Designing a minibinder for a NifU C-terminal domain protein

The target is a NIF system FeS cluster assembly NifU C-terminal domain-containing protein from the PVC group of bacteria. The sequence used here may be just one domain of it.

Target sequence: MTDQEILDALEVIMDDEVSPALASHGGGGVITKVEAGVVYIELEGGCKGCPGARMTMKNGIESLFKERVPAVKEVVDDTDHF

The site centers on a glycine-rich stretch of the target, G26 to G29, which continues into the strand residues V30, I31 and T32. Glycine has no side chain, so much of what this surface offers is backbone. Nearby lie the acidic strand residues E42 and E44, and a helical surface that includes D8, E11, D15, S19, P20 and A23.

The binder is a 73-residue minibinder with three helices. Starting sequence: NRLVARLEPLFHRIMAEPSAAIIERKLREFERILAEYERQVRDRGEDTPESRLMIRRNRSRTSMLRAKLRRAQ

It meets the target through helix 3. Binder L53 rests on target V30 and T32, and binder R56, R57 and R61 form salt bridges with target E11, E42 and E44, respectively. Binder S60 hydrogen-bonds to the backbone of target G29, binder M64 lies across target G27, G28 and E44, and binder A67 sits against target A23.

All structures and binding effects described here are inferred by computation, not observed. Each mutant is made from the running best, which at first is the starting design, and every edit is in the binder.

Mutant 1. S60→N, M64→H and R71→H in the binder: likely a far poorer binder than the running best. Beforehand, S60 and M64 hold the target's glycine stretch, while R71 only grazes target A23 and G26. The mutant cannot be placed reliably on the target, so there are no new contacts to read, and the loss cannot be assigned to one edit.

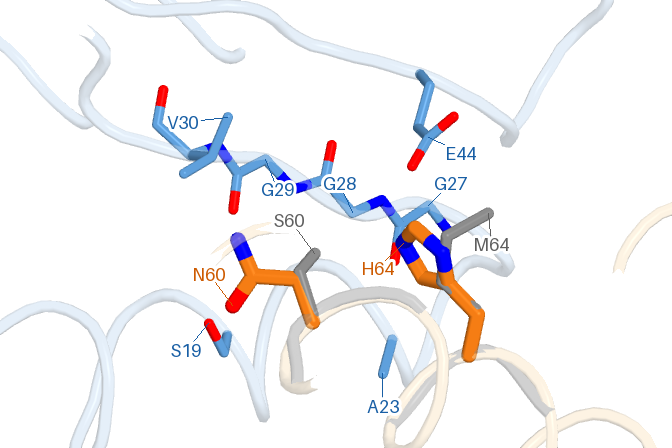
M64→H and S60→N laid onto the earlier design's pose near target G27, G28, G29 and E44, with old side chains gray, new ones orange and target residues blue. In every panel, a dashed line is a polar contact in that particular model; the text counts only contacts that most of the models share.

Mutant 2. With L53→I, R57→S and R71→D, the predicted bond with the target is weaker than in the running best. I53 loses target V30 and only brushes T32, S57 cannot keep the salt bridge to target E42, and D71 has no lasting contact. Binder R56 also trades its hydrogen bond to the backbone of target I31 for a salt bridge with D15. A looser hold on the target's strands is a plausible cause, though no edit is isolated.

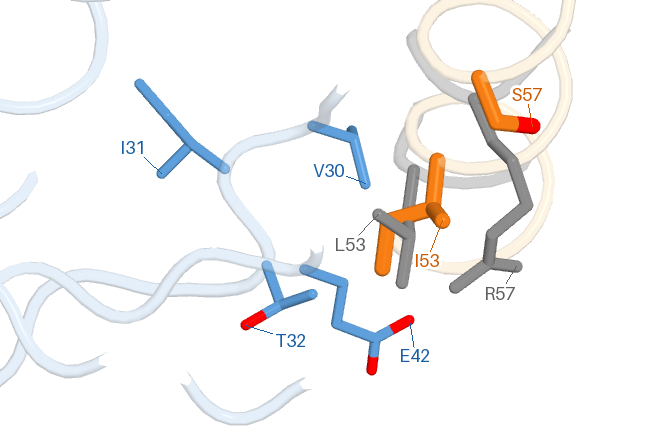
L53→I and R57→S beside target V30, I31, T32 and E42.

Mutant 3. Against the running best, L53→T, R61→K and A67→L are predicted to make a much poorer binder. The original residues touch target V30 and T32, E44, and A23, respectively, and no dependable bound arrangement emerges for the mutant. Threonine offers less nonpolar surface, lysine pairs with acids differently from arginine, and leucine needs more room than alanine. Any of these could contribute.

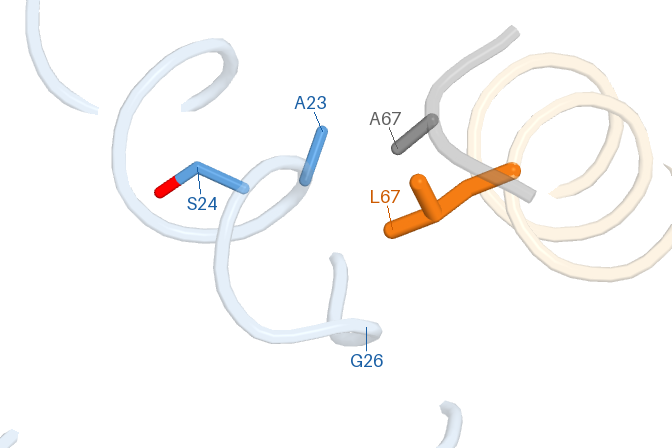
A67→L beside target A23, S24 and G26.

Mutant 4. R25→T, A35→E and T62→A: essentially no predicted effect on binding, and the edits are not kept. None of these positions holds a contact with the target, before or after. Positions 25 and 35 are in helix 2, while position 62 shows that even a residue of helix 3 can lie outside the interface.

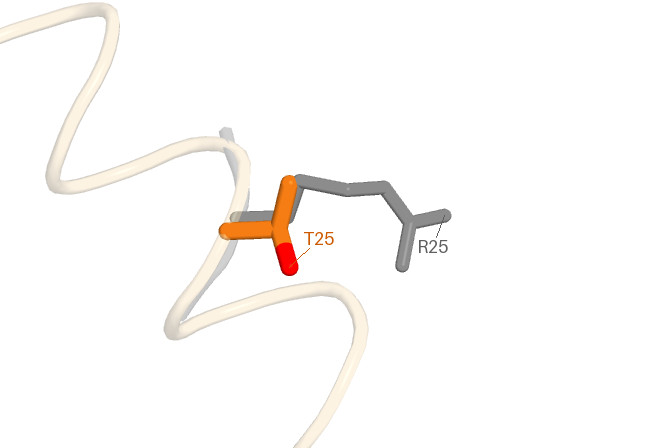
R25→T, with no target residue near enough to draw.

Mutant 5. The M64→F mutant is modelled to engage the target far less strongly than the running best does. Methionine's slender, flexible chain lies over target G27, G28 and E44, whereas with phenylalanine the binder finds no convincing placement. This single edit suggests that being hydrophobic is not enough here, and that the side chain must also follow the shape of the surface.

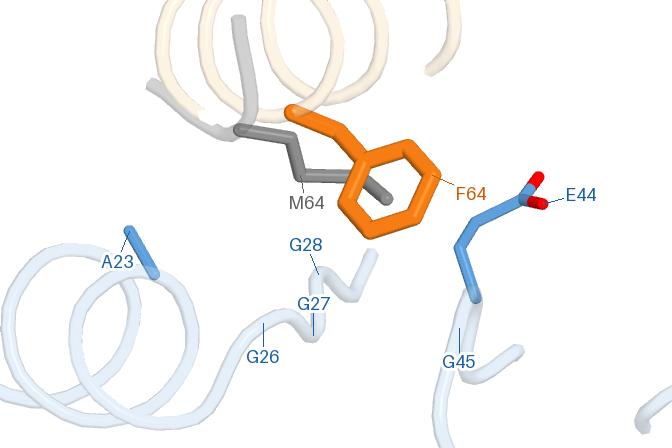
M64→F beside target G26, G27, G28 and E44.

Mutant 6. Computationally, the binder carrying D47→E binds comparably to the running best. This loop residue keeps its negative charge and has no stable contact with the target at either length. The starting design remains the running best.

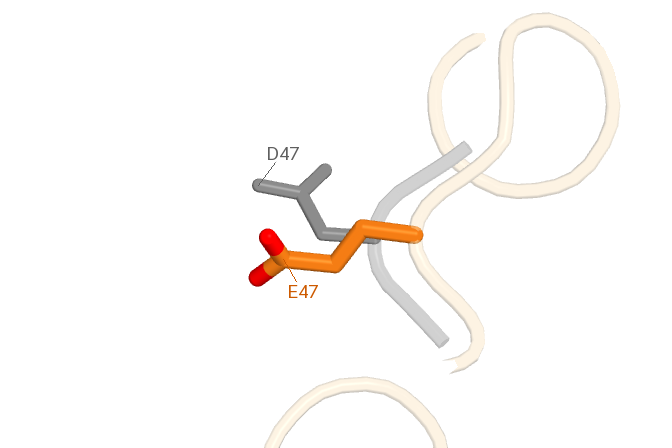
D47→E, with no target residue within drawing range.

Mutant 7. S63→H in the binder: likely a far better binder than the running best. Serine at this helix 3 position only skims target S19 and A23. Histidine packs against target S19 and P20 and hydrogen-bonds to both the side chain and the backbone of D15. Its ring probably fills space against the target's helical surface that serine is too small to occupy. The edit is carried forward.

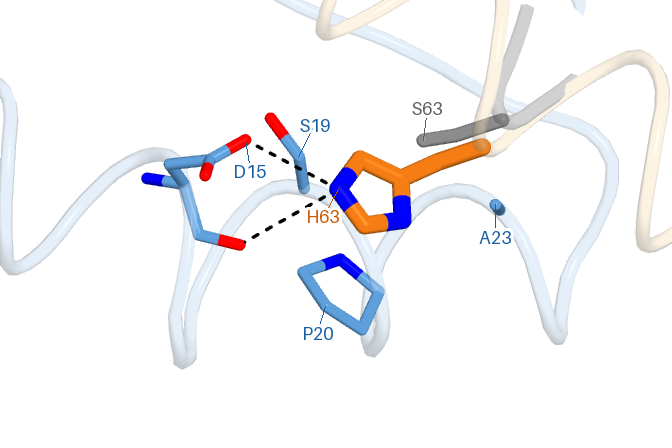
S63→H beside target D15, S19, P20 and A23.

Mutant 8. In the M64→L mutant, the predicted bond with the target is far weaker than in the running best. Leucine still touches target G27 and E44, but it exchanges G28 for G26. That modest shift hardly explains so large a loss. Taken with the phenylalanine result, it suggests that an unbranched chain fits this glycine surface better than a branched chain or a ring.

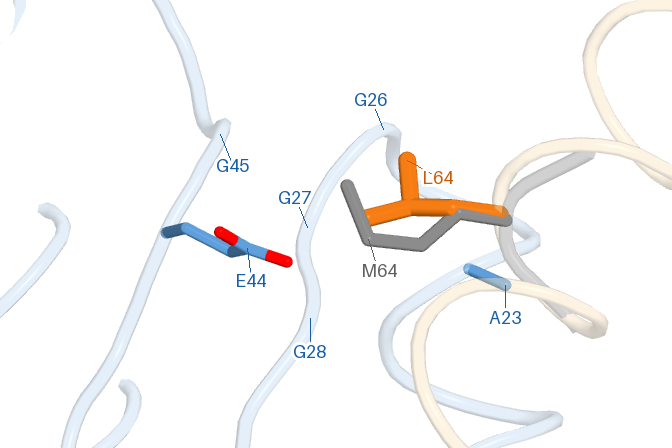
M64→L beside target G26, G27, G28 and E44.

Mutant 9. Against the running best, T48→S is predicted to leave binding about the same. The edit removes a methyl group from a loop residue that engages the target in neither form. It is not kept.

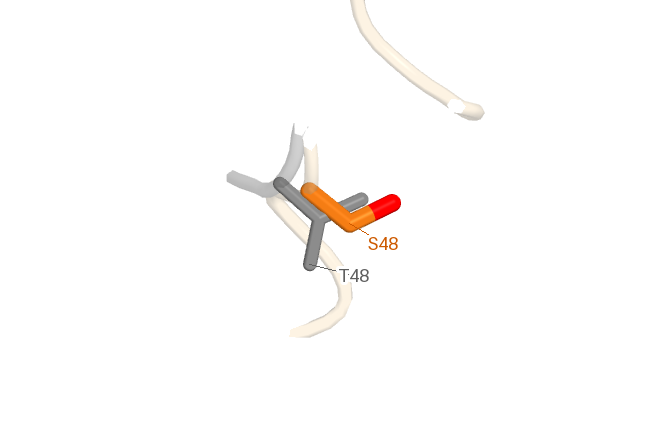
T48→S, with no target residue close enough to show.

Mutant 10. E38→Q: no appreciable effect on computed binding. The edit removes a charge from helix 2, at a position with no steady partner on the target. Elsewhere, binder R59 gains a salt bridge to target D15, a reminder that an added contact need not improve a design. The running best stays as it is.

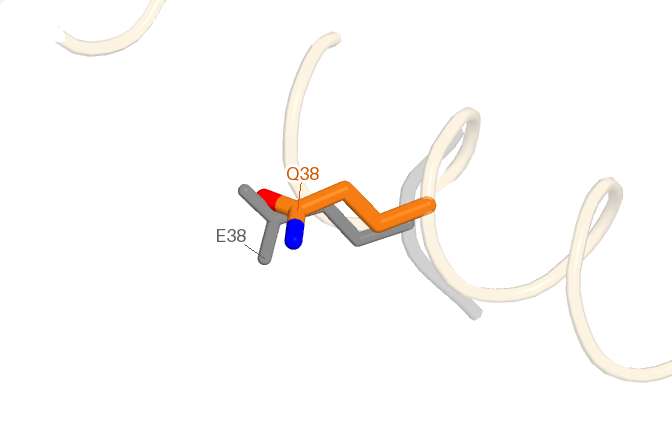
E38→Q, with no target residue near enough to draw.

Mutant 11. The mutant with F11→A, S60→Y and R71→I is expected to engage the target far less strongly than the running best does. Beforehand, F11 in helix 1 lightly touches target E44, S60 bonds to the backbone of target G29, and R71 grazes target A23 and G26. The mutant yields no trustworthy complex. Tyrosine may be too bulky so close to the target's backbone, or losing F11 may unsettle the binder's fold, but these effects cannot be separated.

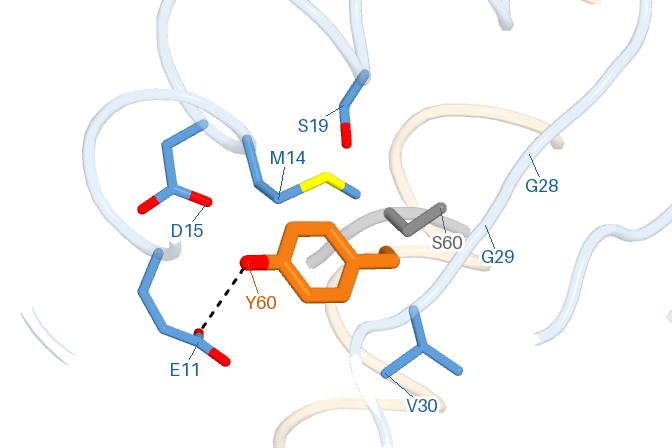
S60→Y beside target D15, S19, G28, G29 and V30.

Mutant 12. Computationally, the binder carrying K26→R, E46→L and H63→F binds comparably to the running best. Positions 26, in helix 2, and 46, in a loop, stay out of the interface. F63 loses histidine's hydrogen bonds but lies against target D15, S19 and P20. A flat ring may therefore matter more here than those bonds, although the accompanying edits leave some doubt. This mutant is not carried forward.

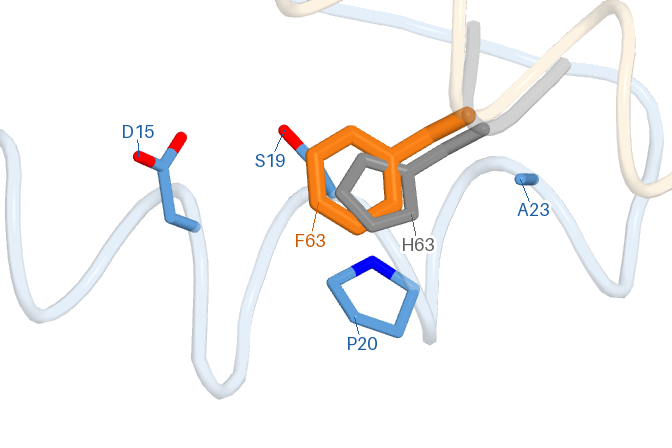
H63→F beside target D15, S19, P20 and A23.

Mutant 13. S60→N in the binder: likely on par with the running best, which it does not replace. Asparagine keeps the hydrogen bond to the backbone of target G29, adds others to S19 and E44, and settles against G28 and G29. Binder R71 also gains a hydrogen bond to the backbone of target A23. The cost of taking polar groups out of water may offset these gains.

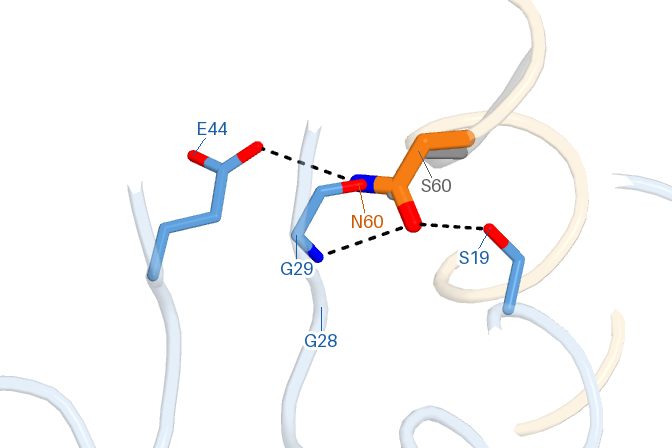
S60→N beside target S19, G28, G29 and E44.

Mutant 14. With K26→R, L34→F and S60→N, the predicted bond with the target is stronger than in the running best. N60 again bonds to target S19 and the G29 backbone and lies on G28 and G29, now without the bond to E44. Binder R71 again reaches the backbone of target A23. Positions 26 and 34, both in helix 2, have no lasting target contact before or after. Since S60→N alone makes little difference, the contacts do not explain the gain, and an effect on the binder's own packing is only a possibility. All three edits are carried forward.

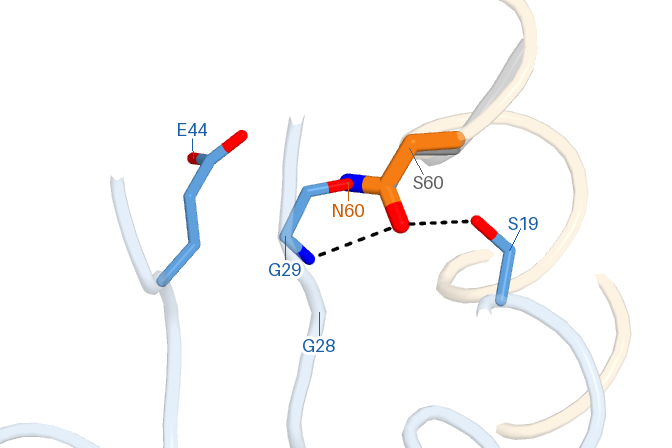
S60→N in this mutant, shown with target S19, G28, G29 and E44.

Mutant 15. Against the running best, E36→D is predicted to leave binding essentially unchanged. It shortens an acidic side chain of helix 2 that is outside the interface in both forms, and it is not kept.

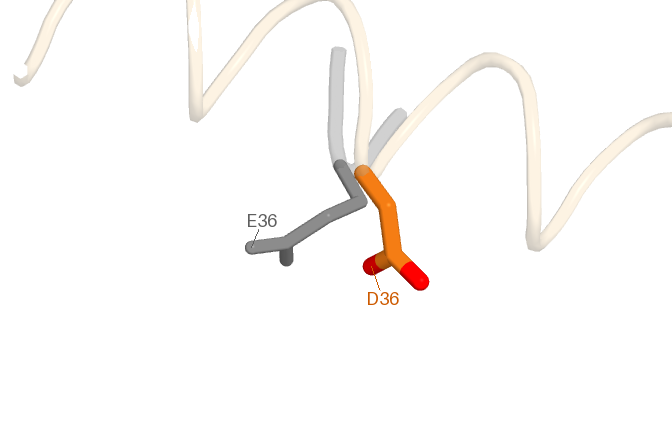
E36→D, with no target residue within drawing range.

Mutant 16. V4→A: little or no predicted effect on binding. Neither valine nor alanine at this helix 1 position makes a persistent contact with the target, and the running best keeps its valine.

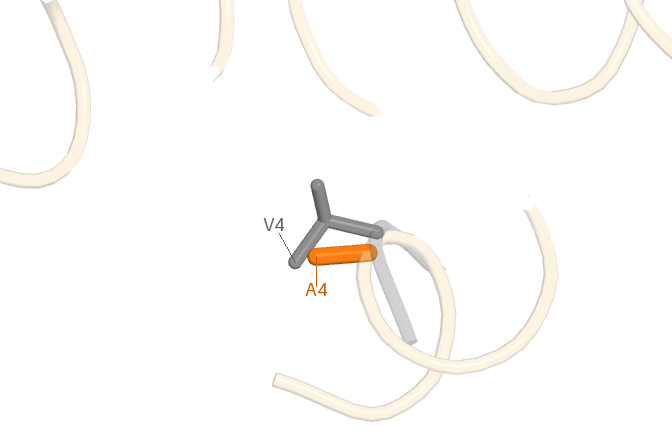
V4→A, with no target residue close enough to show.

Mutant 17. The H63→M mutant is modelled to engage the target far less strongly than the running best does. Methionine still covers target S19 and P20 and adds A23, but it loses D15. Histidine and phenylalanine both reach that aspartate, whereas serine and methionine do not. The likely requirement is a ring that spans target D15, S19 and P20.

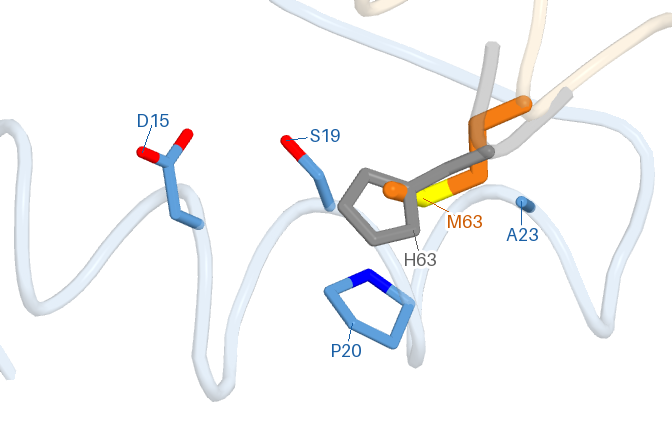
H63→M beside target D15, S19, P20 and A23.

The best design overall is mutant 14, which differs from the start by K26→R, L34→F, S60→N and S63→H. It is predicted to bind far better than the starting design, and its interface is modelled with confidence.

Final sequence: NRLVARLEPLFHRIMAEPSAAIIERRLREFERIFAEYERQVRDRGEDTPESRLMIRRNRNRTHMLRAKLRRAQ

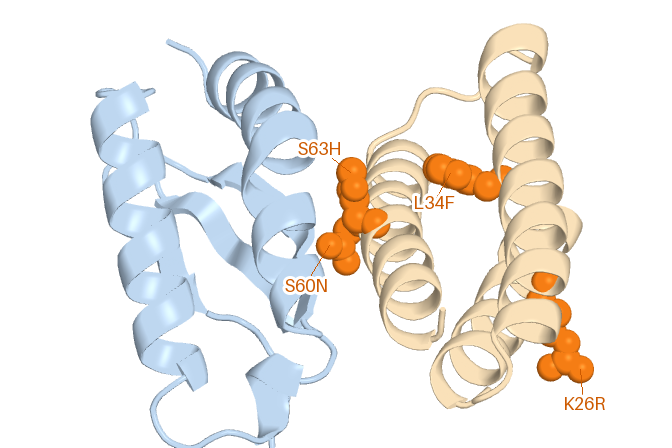
The whole final complex, with the target pale blue, the binder pale orange and the side chains that differ from the start as orange spheres.

The predictions favor a binder that lays one helix along the target's glycine stretch and meets the surrounding acids with arginines. In the final design, binder R52, R56, R57 and R61 pair with target D8, E11, E42 and E44, respectively. Binder L53 rests on target T32, and binder A67 and R71 meet target A23. None of these positions is edited alone, so their individual worth is uncertain, but every mutant that alters any of them is predicted to bind worse.

The clearest preferences are for methionine at binder position 64, over target G27 and G28, and for a ring at position 63, where histidine gives the largest predicted gain and phenylalanine appears tolerated. Position 60 suits a small polar residue, serine or asparagine, that can bond to the backbone of target G29. The predictions argue against leucine or phenylalanine at 64, serine or methionine at 63 and, less certainly, bulky residues at 60 and 67. Edits confined to positions outside the interface make little predicted difference.